User: Which surface of this GNAT family acetyltransferase does the nanobody cover?

Target: MRHTMRAEYEHVGASGEEESPGHEVRTWHMVRGDGNVAMCGRVLQPEAETRPDGDWGTWPKLSCHTCGALYLREVA

Starting nanobody: QVQLAESGGGLVQPGGSLRLSCSASGGTDDILIQGWYRQAPGKQRELVASINVDDPSITNYADSVKGRFTISRDNVEKRVYLEMNNLKPEDTAVYYCNAVDVYGDYWGQGTQVTVSS

Backbone model:
């Protein structure tokens, strides 16, 4: 099973709109394959920054707990 | 370990509504995601809807049910609901409650939903 990290950006403004890719990453999520639905269920922007799953844990305070728990269960 | 039990299935005419309920018991404190799957005869089991326990605003639906089905969760009772409206014959299937934690996936025994004239 292939996994990819994908970014979530800050939600700003009155409508809570997510900032565009290129801004600071608020939360790193894990995705199965190349999709944009995270393991936690959150729909991420298709153009969001991605990283290899080997980088998981580099930003522990910015990592989705549900994604981490499910990811580690699958690769352990 | 987690035990799941579904209720609320039945026979309904096209355009009708049903509400499925799923209770969870046992080691429920570590559940991460709950959801509903369905399986029609001769077909693979497919996701219908899922809900994130830590953030219940995070929901996902199969394209074929969007706008007609709604998943929700009672966090106190650890009970998940699937409200099904505008039912169609293609929704006929056995519906299974699902829960996922760090240890495994858990399934109910299923409840039959039949949509027929």
């Amino acid at each position: 099973m292939r996994h990819t990290m994908r970014a979530e950006y800050e939600h700003v403004g009155a409508s809570g709109e997510e900032e565009s890719p290129g801004h600071e990453v608020r939360t790193w999520h894990m995705v199965r394959g190349d999709g944009n639905v995270a393991m936690c269920g959150r729909v991420l922007q298709p153009e969001a920054e991605t990283r290899p799953d080997g980088d998981w844990g580099t930003w522990p305070k910015l990592s989705c707990h549900t994604c981490g728990a499910l990811y580690l269960r699958e690769v352990a | 370990q987690v035990q799941l039990a579904e209720s609320g299935g039945g026979l309904v005419q096209p355009g009708g509504s049903l509400r499925l309920s799923c209770s969870a018991s046992g080691g429920t404190d570590d559940i991460l995601i709950q959801g509903w799957y369905r399986q029609a005869p001769g077909k693979q089991r497919e996701l219908v809807a899922s809900i994130n326990v830590d953030d219940p605003s995070i929901t996902n639906y199969a394209d074929s049910v969007k706008g007609r089905f709604t998943i929700s969760r009672d966090n106190v009772e650890k009970r998940v609901y699937l409200e099904m409206n505008n039912l169609k014959p293609e929704d006929t299937a056995v519906y299974y409650c699902n829960a996922v934690d760090v240890y495994g996936d858990y399934w109910g025994q299923g409840t039959q939903v039949t949509v027929s004239s």

Advisor: It covers a target loop, Met39 to Val43, and a helical face bearing His65, Thr66, Ala69, Leu70 and Arg73. Numbering is sequential along each chain, without an antibody scheme. All structures are predicted, and every effect reflects a computed assessment of the interface, not a measurement.

User: What does D55I do in the binder's CDR2, where Asp55 forms a salt bridge with the target's Arg42?

Advisor: It is predicted to diminish binding. Ile55 only grazes Arg42, and the binder's Asp54 loses its hydrogen bond to the target's Thr66. The charge pair probably steadies this loop. The starting sequence remains the working design.

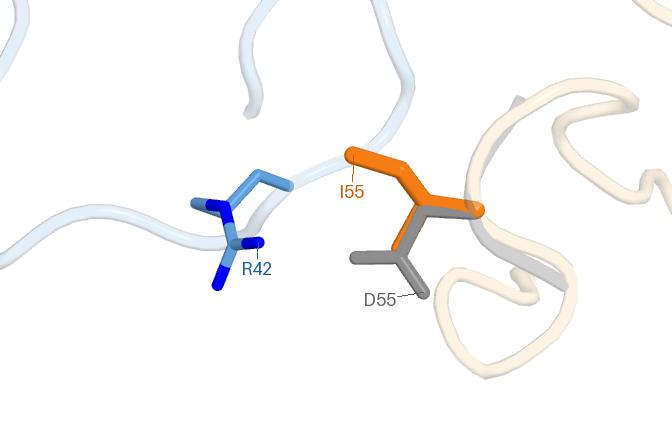
D55I beside Arg42, with the old side chain gray, the new one orange and target residues blue. These views use one predicted model apiece and draw its polar contacts as dashes; a bond that most other predictions lack is treated as absent in the text.

User: And G104L in CDR3? Gly104 makes a backbone hydrogen bond to the target's Arg73.

Advisor: This is computed to be favorable and becomes the working design. Leu104 keeps the same bond, so contacts don't explain the gain. Replacing flexible glycine may stiffen the loop.

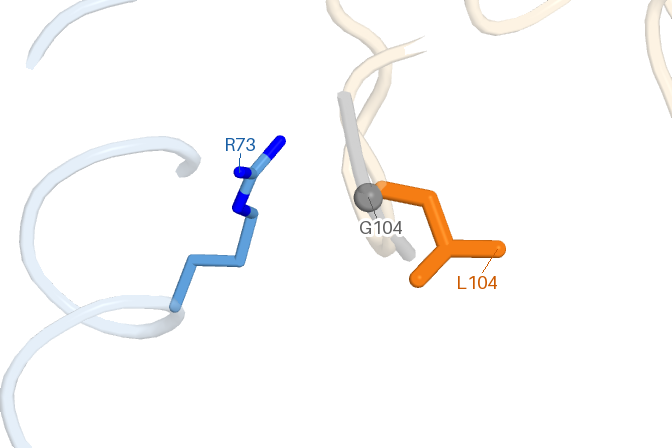
G104L near the target's Arg73.

User: What about Y103D with L104A? Tyr103 brushes the target's Arg73, and Leu104 bonds to it through the backbone.

Advisor: The pair is predicted to boost binding, and both join the working design. These contacts persist, and the binder's Ile33 regains packing against the target's Thr66. Leucine's bulk seems dispensable, though neither substitution can be credited alone.

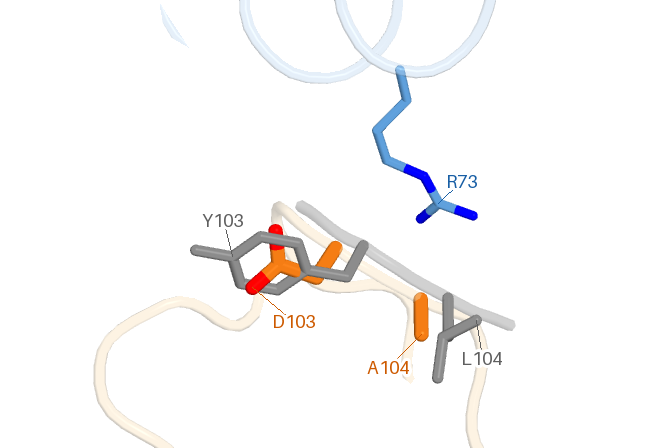
L104A and Y103D with the target's Arg73.

User: Suppose I33P, D54I, V102A and D103G come together. Ile33 in CDR1 rests on the target's Cys40 and Thr66, Asp54 hydrogen-bonds to Thr66, Val102 skims Ala69 and Arg73, and Asp103 skims Arg73.

Advisor: That design is far less likely to bind, by the model, and is dropped. No reliable pose emerges. Proline may distort CDR1, and isoleucine cannot make Asp54's hydrogen bond, but the causes are inseparable.

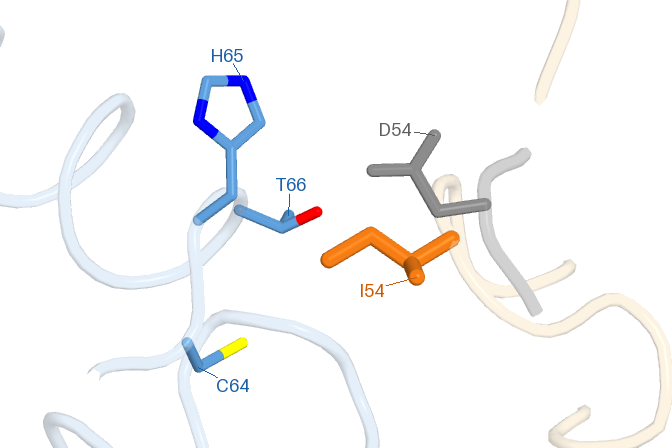
D54I laid onto the earlier pose, by the target's Cys64, His65 and Thr66.

User: How about L32K, D54P, D101Y and D105N? Leu32 lies against the target's Thr66, Ala69 and Leu70, and Asp54 bonds to Thr66. Arg73 meets Asp101's backbone and forms a salt bridge with Asp105.

Advisor: The set is computed to be strongly unfavorable and is discarded. The binder's placement becomes uncertain. Putting a charge on a largely nonpolar patch and removing Arg73's acidic partner could both contribute.

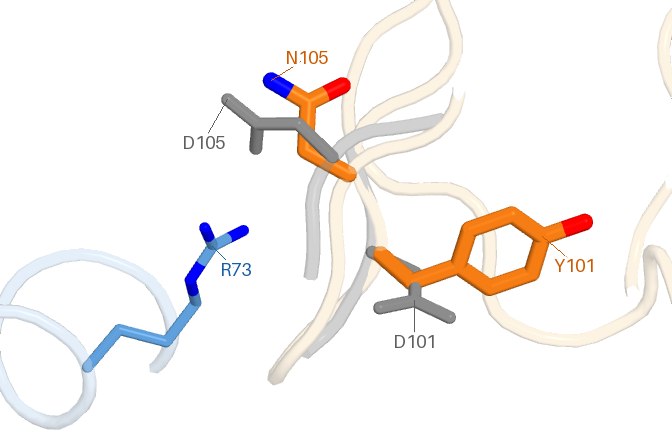
D105N and D101Y laid onto the earlier pose, by the target's Arg73.

User: What happens with V102W? Val102 lightly touches the target's Ala69 and Arg73.

Advisor: It gives a poorer predicted binder, so valine stays. Trp102 only brushes Arg73, suggesting that the large ring finds no surface to settle on.

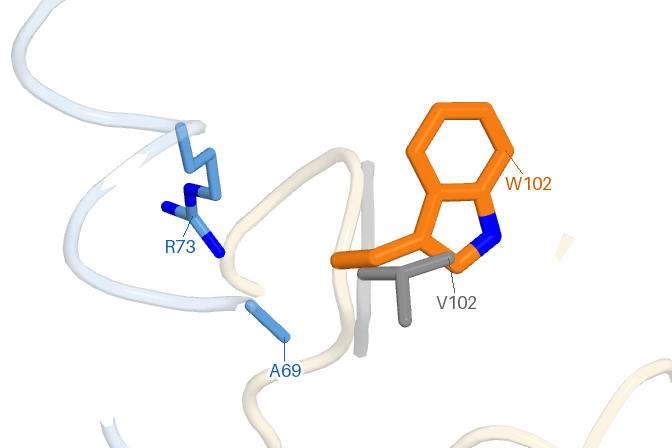
V102W with the target's Ala69 and Arg73.

User: And L32F, at the CDR1 leucine resting on the target's Thr66, Ala69 and Leu70?

Advisor: Predicted binding is sharply diminished, and leucine stays. The model finds no convincing pose. Phenylalanine is also hydrophobic, so shape probably matters against this helix.

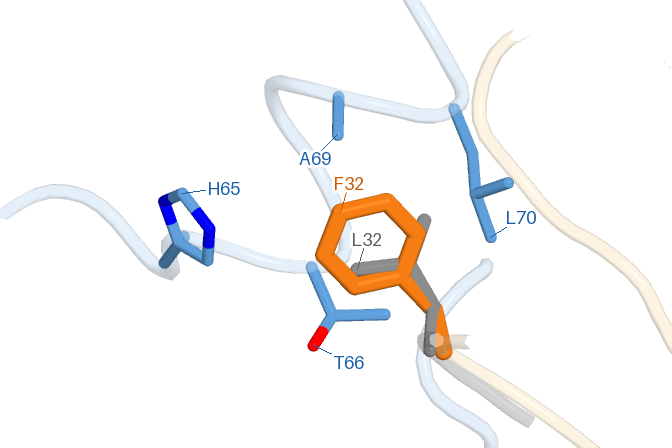
L32F with the target's His65, Thr66, Ala69 and Leu70.

User: What of L32Y with D103Q? Leu32 has that same helical patch, and Asp103 grazes the target's Arg73.

Advisor: This is a much poorer predicted binder and is set aside. Tyr32 contacts His65, Thr66 and Ala69 but not Leu70, while Gln103 stays peripheral. The binder's Val102 gains packing on Ala69, but Ile33 loses Thr66. The ring may displace CDR1, although the pairing leaves that uncertain.

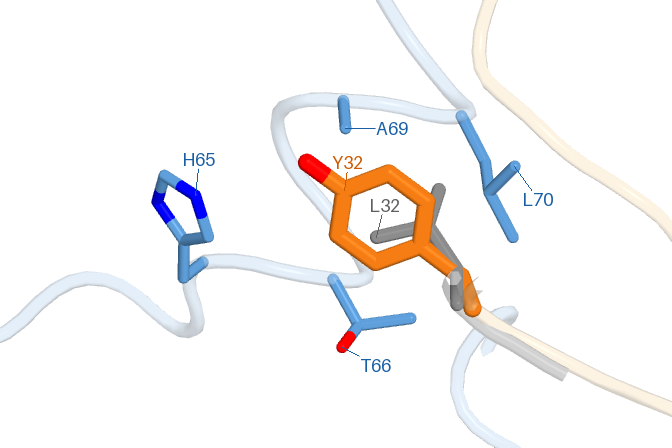
L32Y with the target's His65, Thr66, Ala69 and Leu70.

User: In CDR2, Asn52 hydrogen-bonds to the backbone of the target's Cys40. What does N52F do?

Advisor: By the model, binding becomes much less likely, so asparagine is retained. No dependable pose is found. Phenylalanine's side chain cannot supply that bond and may crowd the target loop.

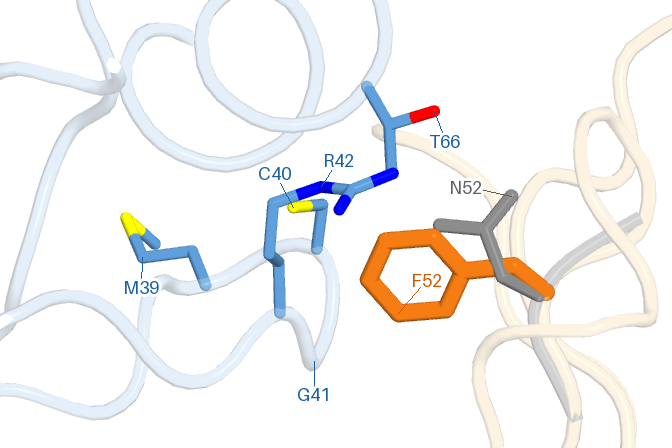
N52F laid onto the earlier pose, by the target's Met39 to Arg42 and Thr66.

User: And V100D with D103W? Val100 skims the target's Leu70 and Arg73, and Asp103 skims Arg73.

Advisor: Together they are computed to be unfavorable, and neither is kept. Asp100 gains a salt bridge with Arg73, while Trp103 makes little contact. The cost of shedding water from an acid near Leu70 might outweigh the bridge, or the tryptophan may be responsible.

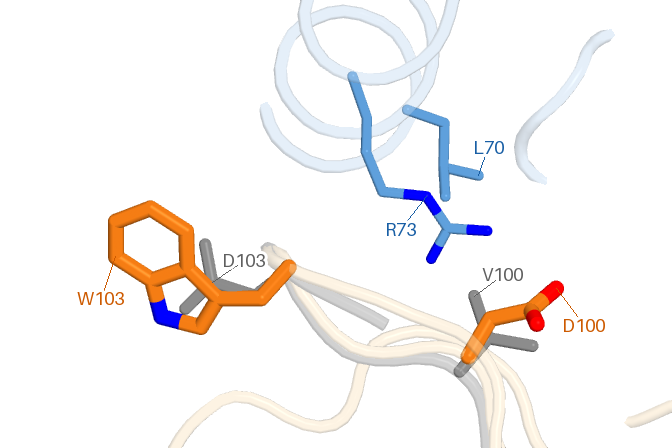
V100D and D103W with the target's Leu70 and Arg73.

User: What about D54N and I58L? Asp54 bonds to the target's Thr66, and Ile58 sits against Gly41 and Arg42.

Advisor: The pair is predicted to diminish binding and is left behind. Leu58 preserves the packing, but Asn54 loses the hydrogen bond. A neutral amide may be a weaker partner for Thr66, though that effect is not isolated.

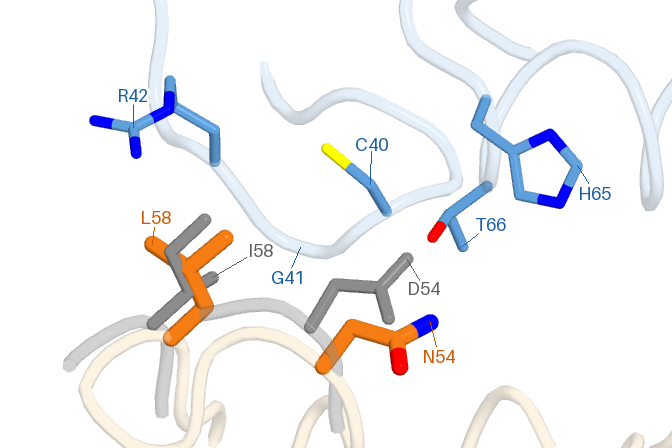
I58L and D54N with the target's Cys40, Gly41, Arg42, His65 and Thr66.

User: How does D55P fare, replacing the salt bridge partner of the target's Arg42?

Advisor: The model rates it highly unfavorable, and it is rejected. Pro55 makes no lasting target contact, Ile33 loses Cys40, and Asp54 loses its bond to Thr66. Proline removes the charge and may also bend the loop.

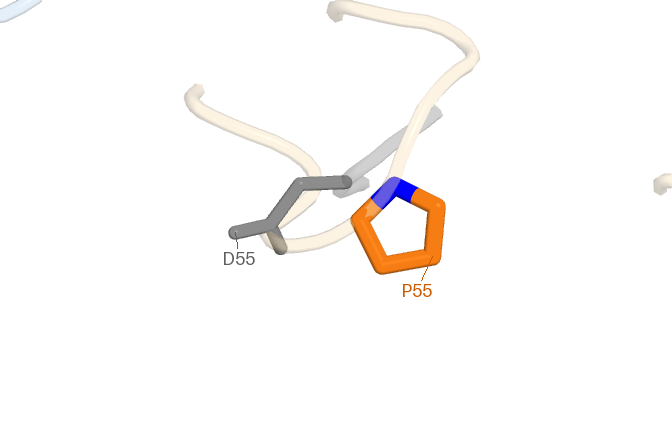
D55P, with the old binder laid onto the new pose and no target residue near enough to draw.

User: And D55A, at the same aspartate facing Arg42?

Advisor: It too makes a far poorer predicted binder and is dropped. Ala55 has no consistent contact, and Asp54's bond to Thr66 again disappears. Isoleucine, proline and alanine all lose ground, pointing to the missing negative charge.

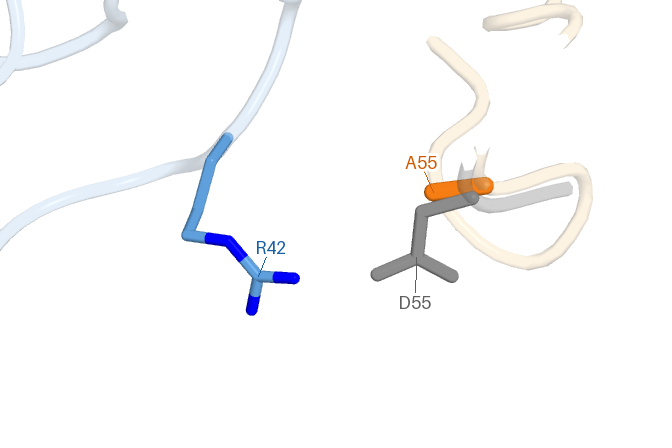
D55A with the target's Arg42.

User: Consider L32M, D54Y, V100I and D103L. Leu32 packs against the target's helix, Asp54 bonds to Thr66, Val100 brushes Leu70 and Arg73, and Asp103 brushes Arg73.

Advisor: They are predicted to diminish binding greatly, and none is adopted. Met32 keeps leucine's partners, and Ile100 and Leu103 remain marginal. Tyr54 loses the hydrogen bond, a plausible cause but not a separable one.

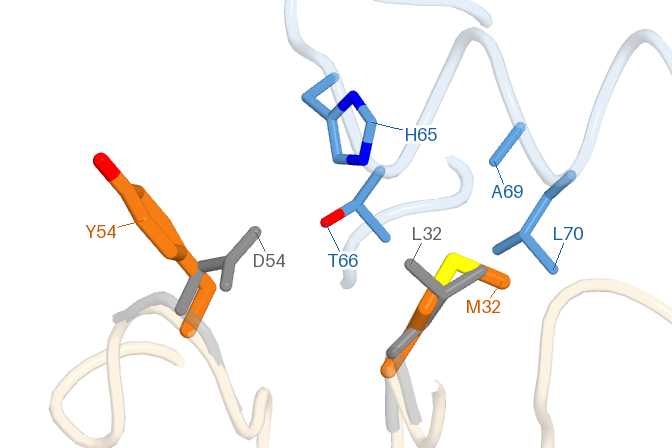
L32M and D54Y with the target's His65, Thr66, Ala69 and Leu70.

User: What does D105E do to CDR3, where Asp105 has its salt bridge with the target's Arg73?

Advisor: It is computed to be very unfavorable, so aspartate remains. Glu105 scarcely reaches Arg73, Ala104 loses its backbone bond to that arginine, and Ile33 loses Thr66. The charge is unchanged, so the extra length probably spoils the geometry.

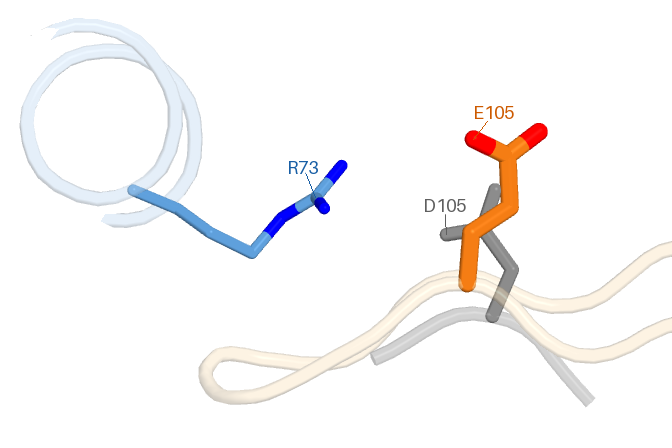
D105E with the target's Arg73.

User: And D105S, at that same partner of Arg73?

Advisor: This design is much less likely to bind, by the model, and is not kept. Its pose is unresolved. Serine is short but neutral, so the position appears to need both aspartate's length and its charge.

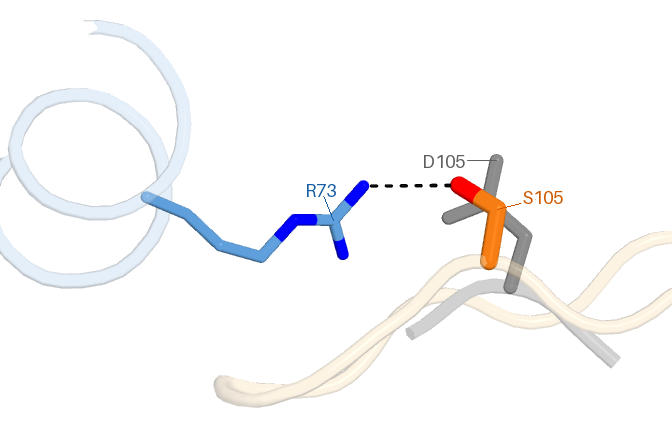
D105S with the target's Arg73.

User: What about D54E, D55E, D101T and D103S? Asp54 bonds to the target's Thr66, Asp55 pairs with Arg42, Asp101's backbone bonds to Arg73, and Asp103 grazes Arg73.

Advisor: The result is a better predicted binder and becomes the working design. Glu54 hydrogen-bonds to both His65 and Thr66 and packs against His65. Glu55 keeps the salt bridge, Thr101 keeps the backbone bond, and Ser103 stays peripheral. Glu54's longer reach may help, but the credit belongs to the set.

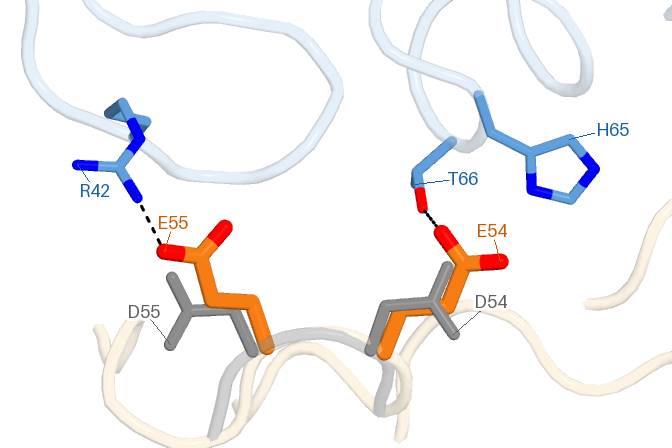
D54E and D55E with the target's Arg42, His65 and Thr66.

User: And L32V, E54R, I58N and S103E? Leu32 now rests on the target's Ala69 and Leu70, Glu54 engages His65 and Thr66, Ile58 lies on Gly41 and Arg42, and Ser103 brushes Arg73.

Advisor: Predicted binding is greatly diminished, and the working design stands. Val32 contacts Thr66 and Leu70, Arg54 rests on His65 without hydrogen bonds, and Glu103 stays marginal. Asn58 keeps the packing and bonds to the backbone of Cys40 and Arg42, but Asn52 loses its bond to Cys40. The new bonds apparently cannot offset the losses.

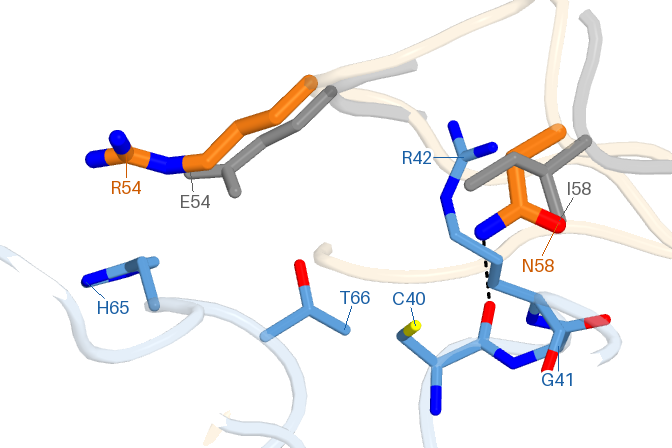
I58N and E54R with the target's Cys40, Gly41, Arg42, His65 and Thr66.

User: Which design is best overall?

Advisor: The one carrying D54E, D55E, D101T, Y103S and G104A relative to the start. It is a far better predicted binder, with a confidently modelled interface.

Final nanobody: QVQLAESGGGLVQPGGSLRLSCSASGGTDDILIQGWYRQAPGKQRELVASINVEEPSITNYADSVKGRFTISRDNVEKRVYLEMNNLKPEDTAVYYCNAVTVSADYWGQGTQVTVSS

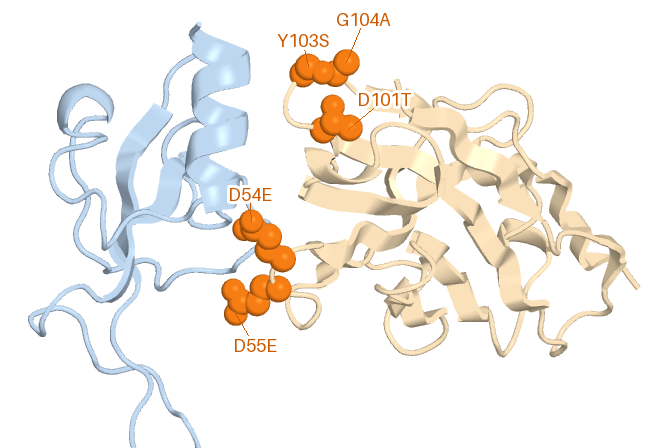
The final complex, with the target pale blue, the binder pale orange and side chains that differ from the start as orange spheres.

User: So what does this target want from a binder?

Advisor: The predictions favor an acid facing each target arginine: aspartate or glutamate at binder position 55 for Arg42, and specifically aspartate at 105 for Arg73. The binder's backbone at 101 and 104 also holds Arg73, and a residue other than glycine seems preferable at 104. An acid suits 54, where glutamate reaches both His65 and Thr66.

The best design also keeps Leu32 against the target's helix, Ile33 on Cys40 and Thr66, and Ile58 on Gly41 and Arg42. Asn52 and framework Asn60 bond to the target loop's backbone, although Asn60 is never varied.

The predictions argue against aromatic rings at 32, 52 and 102, uncharged residues at 55, and lengthening or neutralizing Asp105.